How does a binder grip a surface where acidic and basic side chains sit among nonpolar ones and stretches of exposed loop backbone? That is the problem posed by our target, a bifunctional deaminase-reductase C-terminal domain-containing protein from Actinomycetes bacteria. The binder is a nanobody, whose binding loops are called CDR1, CDR2 and CDR3. All structures here are computed, and all binding effects are predicted from them, not measured.

The target sequence: MLAQLGQSIDGFIASRTGDAEYVTGDADREHLHRLRALVDAVVVGAATVAADDARLTVRAVPGDNPVRVVLDPRGVLPQDTATLTDGAAATLWVVGPEVEVPDGLADHVEVVRWEDDGPMAPHQVLDLLAARGLTRVLVEGGGRLVSAFVEAGAVDRLFLTTAPVLIGDGVPGLRVGGTDRLADALRPAARRWVLGEDVVTEFVLRDGAPEGGATGRGVTSRPPLRSVGHVPAEDEQVHVVDPDPQGA

The starting nanobody, our first working design: QVQLQESGGGLVQAGGSLRLSCTTSGFRVSVMNNSWFRQAPGEEREFVGAIRAGGGRTDYADSVKGRFTISRDNAKNTFYLQMNSLKTEDTAVYYCAAGYRKNVRYPSAYAYWGQGTQVTVSS

Backbone model:
Amino acid sequence: MLAQLGQSIDGFIASRTGDAEYVTGDADREHLHRLRALVDAVVVGAATVAADDARLTVRAVPGDNPVRVVLDPRGVLPQDTATLTDGAAATLWVVGPEVEVPDGLADHVEVVRWEDDGPMAPHQVLDLLAARGLTRVLVEGGGRLVSAFVEAGAVDRLFLTTAPVLIGDGVPGLRVGGTDRLADALRPAARRWVLGEDVVTEFVLRDGAPEGGATGRGVTSRPPLRSVGHVPAEDEQVHVVDPDPQGA
Amino acid sequence: QVQLQESGGGLVQAGGSLRLSCTTSGFRVSVMNNSWFRQAPGEEREFVGAIRAGGGRTDYADSVKGRFTISRDNAKNTFYLQMNSLKTEDTAVYYCAAGYRKNVRYPSAYAYWGQGTQVTVSS
Repeated sequence: MLAQLGQSIDGFIASRTGDAEYVTGDADREHLHRLRALVDAVVVGAATVAADDARLTVRAVPGDNPVRVVLDPRGVLPQDTATLTDGAAATLWVVGPEVEVPDGLADHVEVVRWEDDGPMAPHQVLDLLAARGLTRVLVEGGGRLVSAFVEAGAVDRLFLTTAPVLIGDGVPGLRVGGTDRLADALRPAARRWVLGEDVVTEFVLRDGAPEGGATGRGVTSRPPLRSVGHVPAEDEQVHVVDPDPQGA
Repeated sequence: QVQLQESGGGLVQAGGSLRLSCTTSGFRVSVMNNSWFRQAPGEEREFVGAIRAGGGRTDYADSVKGRFTISRDNAKNTFYLQMNSLKTEDTAVYYCAAGYRKNVRYPSAYAYWGQGTQVTVSS
């Protein structure tokens, strides 16, 4: 299970007015499209699709499109979005139990009704996809969705791209639960590289220990971690993806 | 519940034609990748061809390219394999399959399978 998020170095994905254009550069977009090409399905919140009209297809690199999974517990996805109209790849439109779905959906769209009266919890979303054979999953989108999946312990690898941009205030990027002491902060194994003017950090959040361990015993190539404490996981407060109090 | 059922198999002379049908229920045929595989006695299941969800891009095994055509009819929830210029080597049980995964040439891409239909090509 992969997650990807691009943000400013000061931790925002958009300005106060919601402007998100050009936070990260073209090399990051190519990297994102490579991730899309590697997975079976991409998961995004309906509010993100509504704001950006994201196509969620592989265009900047060679590769086949993943299944597009739109989480829409409140039924706010506009009917004219590319994911519902373009025929470019299958779309699983996951809706809450009471959402009215229009007739005449395009052939590539399947409605999946959420039967639970609780939120669309990250592990339950992954179970729904696994039942369909969709086991390689990428979560894209705004900070809330990525943060919810990370906090639930559902992410194996997180690709966090930081741009050399100071937004100052706006729509938050990655926000995992806090700690009272830095000793309790997560310090996962990480690898970094440059993507044009941006830097991507790949975090290994869930892994069988990398077995550099030959006869030399153990993982001496891994820096000593001060703390591997997790933010309190069981956050039953994992929010439904992109809850918009105004969008209903 | 997802179900697939093949029909149209039978005996045909070399050089002849057959059309196989896969009638589906429990899903919209256009939402999944749809494929045909075949298995001759004592051999492993072999990819024949696929039609992808969305834009309907097709892919074929080299041994059938130019002779076989996959199509689908969304209104009938059915997809087809048109087999022309049949050879004795095409003799096998043919299976239809459906799934979401994009590696369409591999059996592991498909969660749902038909029961198979026999095609026999005589010389």

Every change is made in the nanobody, and numbering runs sequentially along each chain, following no antibody scheme.

Q: Tyr100 in CDR3 rests against the target's Val67, Leu92, Arg132 and Leu134 and hydrogen-bonds to its Glu110. Compare the Tyr100Ala variant with the working design: which is predicted to bind more tightly?

A: The working design, by far. The variant cannot be placed reliably on the target, probably because a methyl group replaces neither the ring's broad surface nor its hydroxyl.

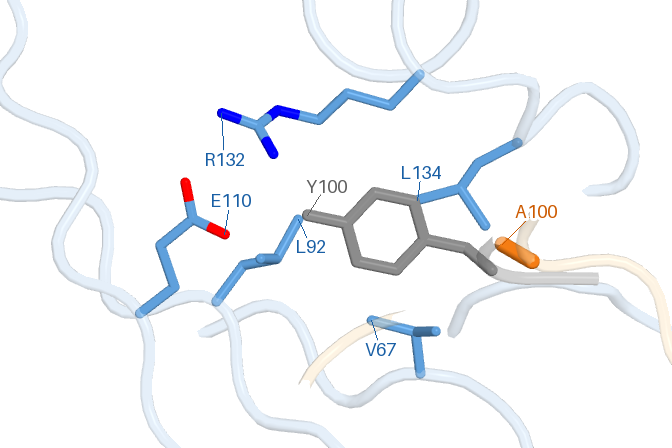
Tyr100Ala with the target's Val67, Leu92, Glu110, Arg132 and Leu134, showing the old side chain in gray, the new in orange and target residues in blue. Dashes in these pictures mark polar contacts in a single prediction; only those that persist from model to model count as bonds in the text.

Q: Asn103 in CDR3 only grazes the target's Arg136. How would you characterise the effect of Asn103Glu?

A: Strongly favourable: predicted binding improves greatly, and this becomes the working design. Glu103 forms a salt bridge with Arg136, which apparently outweighs its closeness to the target's negative Asp40. The binder's Val31 also gains contact with target Val109.

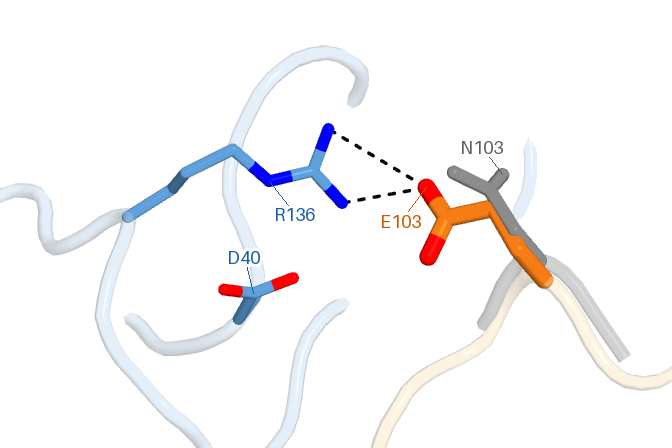
Asn103Glu with the target's Asp40 and Arg136.

Q: Arg57 in CDR2 makes a salt bridge with the target's Asp64. Does Arg57Gly help, hurt, or make no difference?

A: It hurts predicted binding, so arginine stays. Glycine holds no lasting contact, and the backbone hydrogen bond between binder Gly55 and target Gly87 disappears. Arginine may both supply charge and steady the loop.

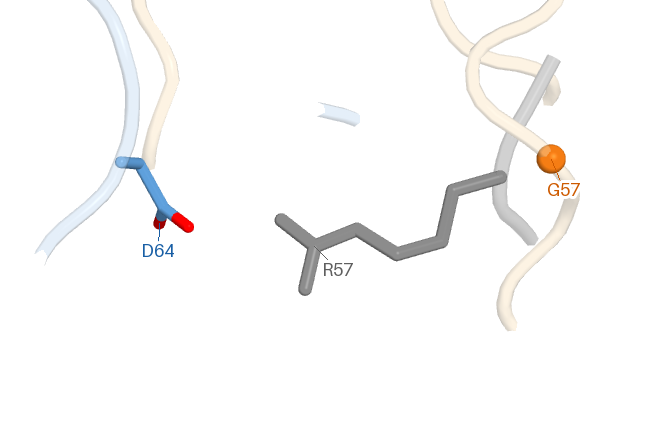
Arg57Gly with the target's Asp64.

Q: Tyr100Asp replaces the ring lying on the target's nonpolar patch and bonding to its Glu110. Does it improve binding, or is it a liability?

A: It is a severe predicted liability, and no dependable binding arrangement emerges. Aspartate is probably too short and polar to cover the patch, and Glu110 may repel it.

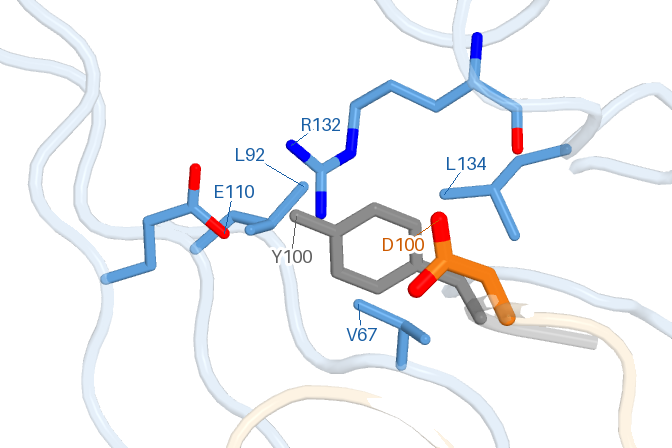
Tyr100Asp with the target's Val67, Leu92, Glu110, Arg132 and Leu134.

Q: Arg101 in CDR3 pairs with the target's Asp40 and touches its Gly133, but lies near its positive Arg136. Which should bind more tightly, the Arg101Ser variant or the working design?

A: Neither; they look equivalent in the prediction, and Arg101 stays. Serine merely brushes target Asp40, Gly133 and Leu134, and binder Lys102 stops packing against target Asp64. However, binder Glu103 settles against Arg136 and no longer sits close to Asp40, so lost attraction and relieved repulsion may cancel.

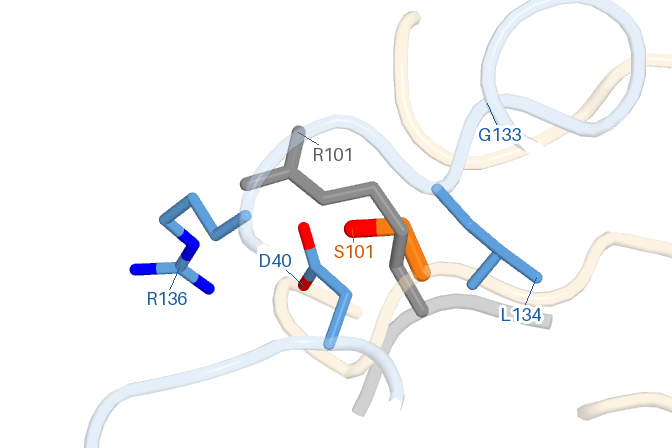
Arg101Ser with the target's Asp40, Gly133, Leu134 and Arg136.

Q: Ser30 in CDR1 lies against the target's Asp107 and hydrogen-bonds to its backbone. What is the effect of Ser30Val?

A: Very unfavourable: computed binding suffers badly, and the nanobody's position becomes uncertain. A nonpolar side chain that branches close to the backbone may fit poorly beside this charged residue.

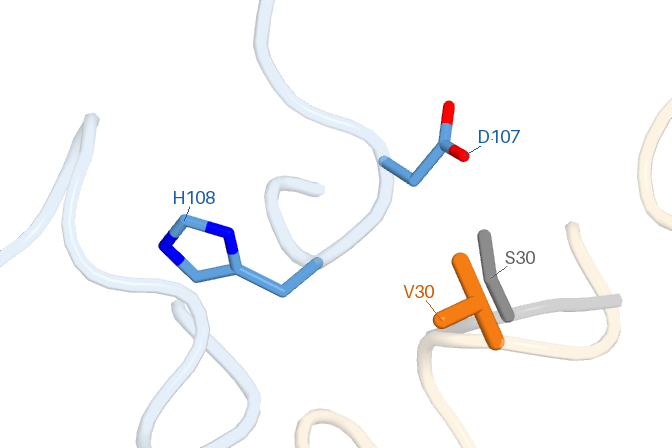
Ser30Val with the target's Asp107 and His108.

Q: Arg28 in CDR1 hydrogen-bonds to the target's backbone at Leu105, Ala106 and Val109 and forms a salt bridge with its Asp107. How do you rate Arg28Leu: helps, hurts, or neutral?

A: It hurts predicted binding greatly. Leucine finds no steady partner, presumably because its side chain offers neither charge nor hydrogen-bond donors. Packing is also lost between binder Val31 and target Val109, and between binder Asn74 and target Asp107.

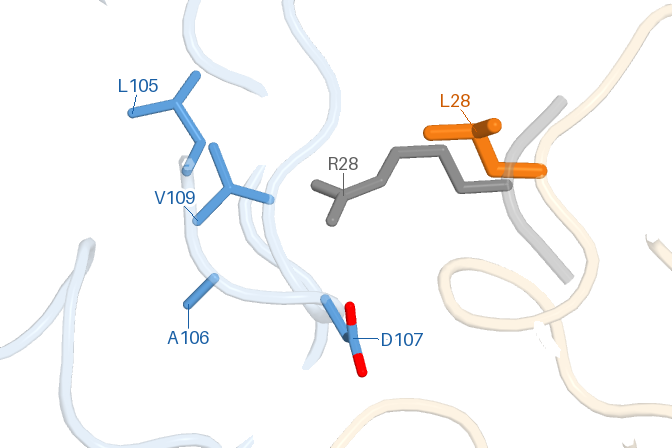
Arg28Leu with the target's Leu105, Ala106, Asp107 and Val109.

Q: Tyr112 in CDR3 makes only glancing contact with the target's Ala131. Is Tyr112Phe an improvement or a liability?

A: A predicted liability, so tyrosine stays. Phenylalanine touches Ala131 just as lightly, and that contact does not explain the result. The effect may be indirect: binder Tyr100 loses its hydrogen bond to target Glu110, and binder Val31 its contact with target Val109.

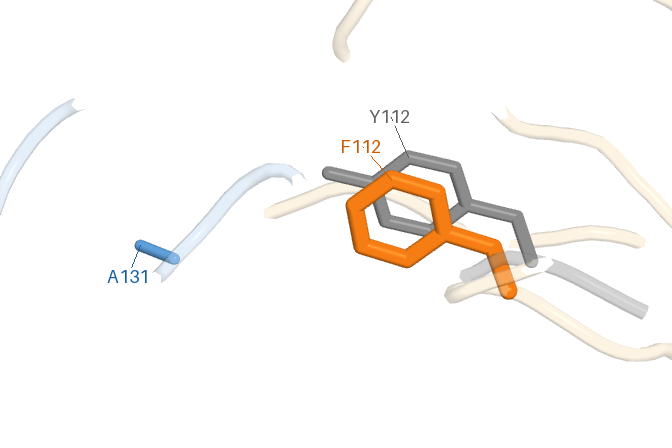
Tyr112Phe with the target's Ala131.

Q: Ser30Asn replaces the serine bonded to the backbone of the target's Asp107. Which is expected to bind more tightly, this variant or the working design?

A: The variant, and Asn30 is carried forward alongside Glu103. It rests against Asp107 without the backbone hydrogen bond, so that bond appears dispensable, while binder Lys102 gains contact with target Pro66. Considered with valine, this suggests that polarity and shape matter here.

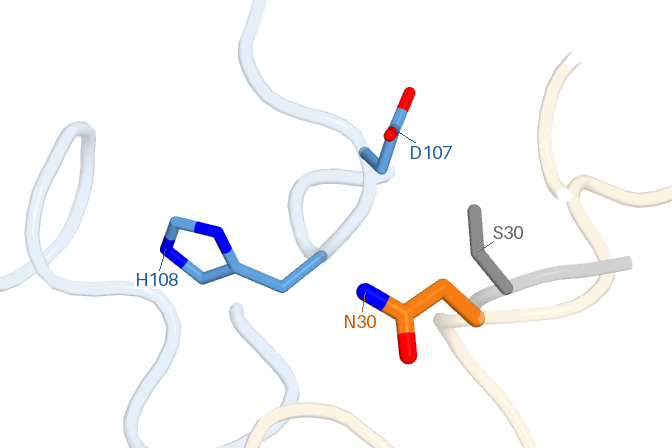
Ser30Asn with the target's Asp107 and His108.

Q: Binder Tyr100 still spans the target's Val67, Leu92, Arg132 and Leu134 and bonds to its Glu110. How would you characterise Tyr100Glu?

A: Highly unfavourable: modelled binding drops sharply. Glutamate touches Leu134 and forms a salt bridge with Arg132, but leaves Val67 and Leu92 and brings negative charge near Glu110. As with alanine and aspartate, the missing aromatic ring is a likely cause.

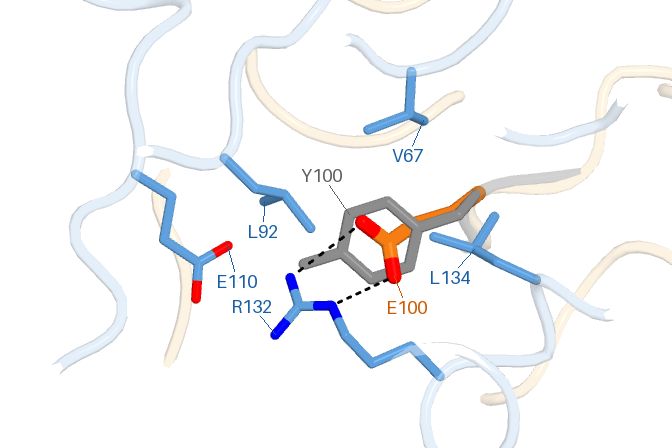
Tyr100Glu with the target's Val67, Leu92, Glu110, Arg132 and Leu134.

Q: Gly54 in CDR2 skims the target's Gly87, Ala88, Ala89 and His108. Is Gly54His helpful, harmful, or neutral?

A: Very harmful in the prediction, with no convincing placement on the target. There may be no room for a ring here, or the loop may need a backbone shape that glycine adopts most easily.

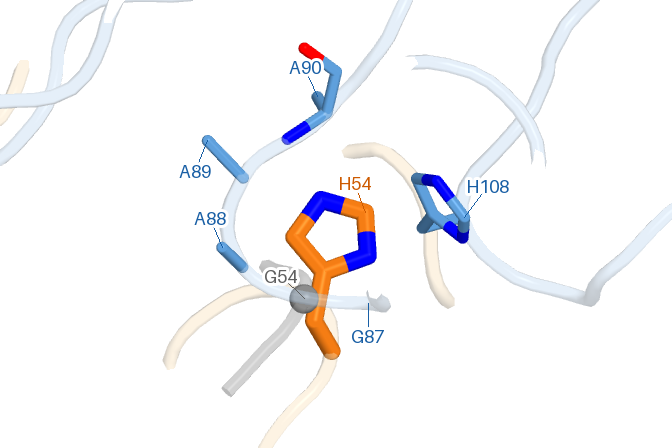
Gly54His with the target's Gly87, Ala88, Ala89, Ala90 and His108.

Q: Ala111 in CDR3 has no consistent contact with the target. Does Ala111Leu improve binding, or is it a liability?

A: It improves predicted binding and joins the working design. Leucine reaches target Arg132, plausibly lying along the nonpolar part of that side chain. This seems to outweigh the contacts lost between binder Tyr100 and target Leu92, and between binder Lys102 and target Pro66.

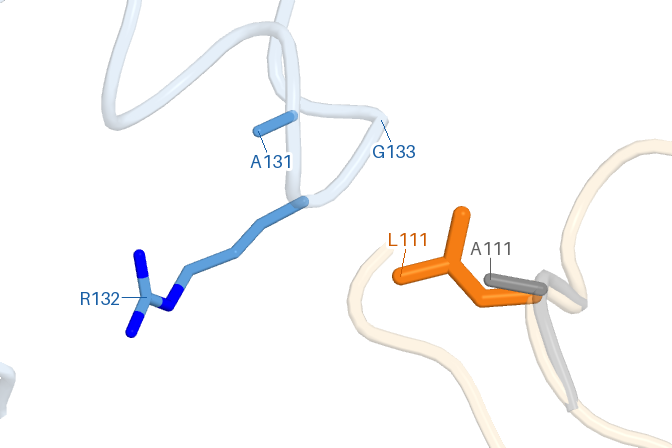
Ala111Leu with the target's Ala131, Arg132 and Gly133.

Q: Arg28Gly removes the side chain holding the target's Asp107 and the backbone around it. What is its effect?

A: Unfavourable: predicted binding suffers, and arginine is kept. Like leucine, glycine makes no stable contact, which points to the loss of arginine's charge and hydrogen bonds as their shared cost.

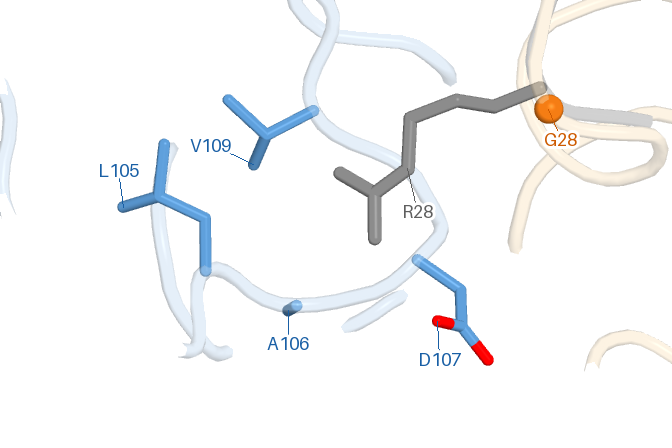
Arg28Gly with the target's Leu105, Ala106, Asp107 and Val109.

Q: Binder Leu111 now leans on the target's Arg132. Between the Leu111Tyr variant and the working design, which is predicted to bind more tightly?

A: The working design, by a wide margin. Tyrosine gives up Arg132 and only grazes target Ala131. Alanine seems too short for this spot, and a rigid ring too bulky or awkwardly shaped.

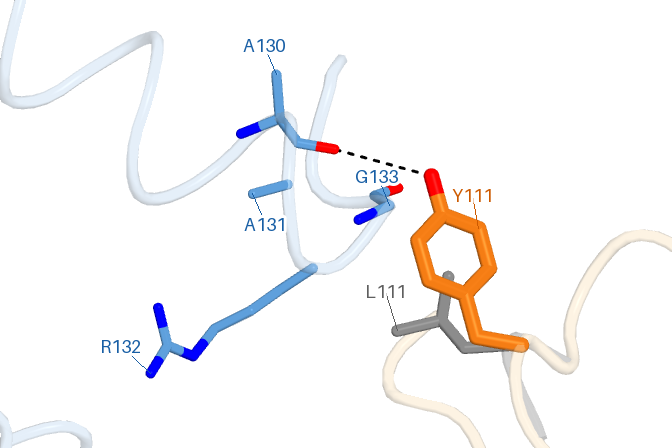
Leu111Tyr with the target's Ala130, Ala131, Arg132 and Gly133.

The best design of the series carries Ser30Asn, Asn103Glu and Ala111Leu. It is predicted to bind far better than the start, with a confidently modelled interface.

Its sequence: QVQLQESGGGLVQAGGSLRLSCTTSGFRVNVMNNSWFRQAPGEEREFVGAIRAGGGRTDYADSVKGRFTISRDNAKNTFYLQMNSLKTEDTAVYYCAAGYRKEVRYPSAYLYWGQGTQVTVSS

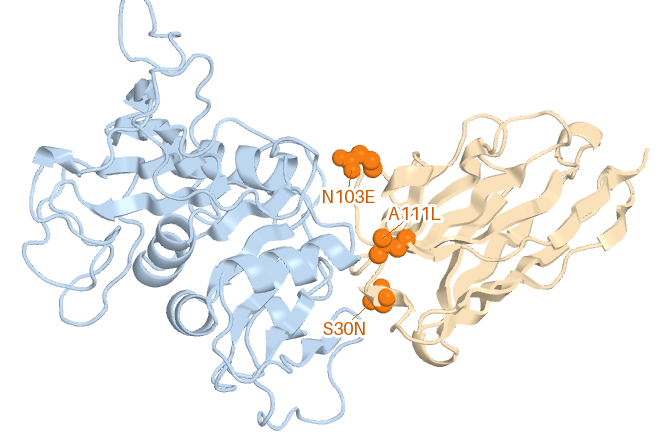
The final complex, with the target pale blue, the binder pale orange and the side chains that differ from the start as orange spheres.

What, then, does this target want? In CDR3, the predictions favour tyrosine at 100 to cover the target's nonpolar patch and reach its Glu110, glutamate at 103 facing its Arg136, and a medium-sized aliphatic side chain at 111 against its Arg132. In the other loops, they favour arginines at 28 and 57, opposite target Asp107 and Asp64, and a compact polar residue at 30, with asparagine the best of those tried. Binder Val31, Arg52, Asn74 and Lys102 also make modelled contacts, though no variant tests them, while position 101 tolerates serine.

The predictions argue against small or acidic residues at binder position 100, valine at 30, histidine in place of Gly54, tyrosine at 111, and removing Arg28, Arg57 or the hydroxyl of Tyr112. Even a residue that scarcely meets the target can be costly to change.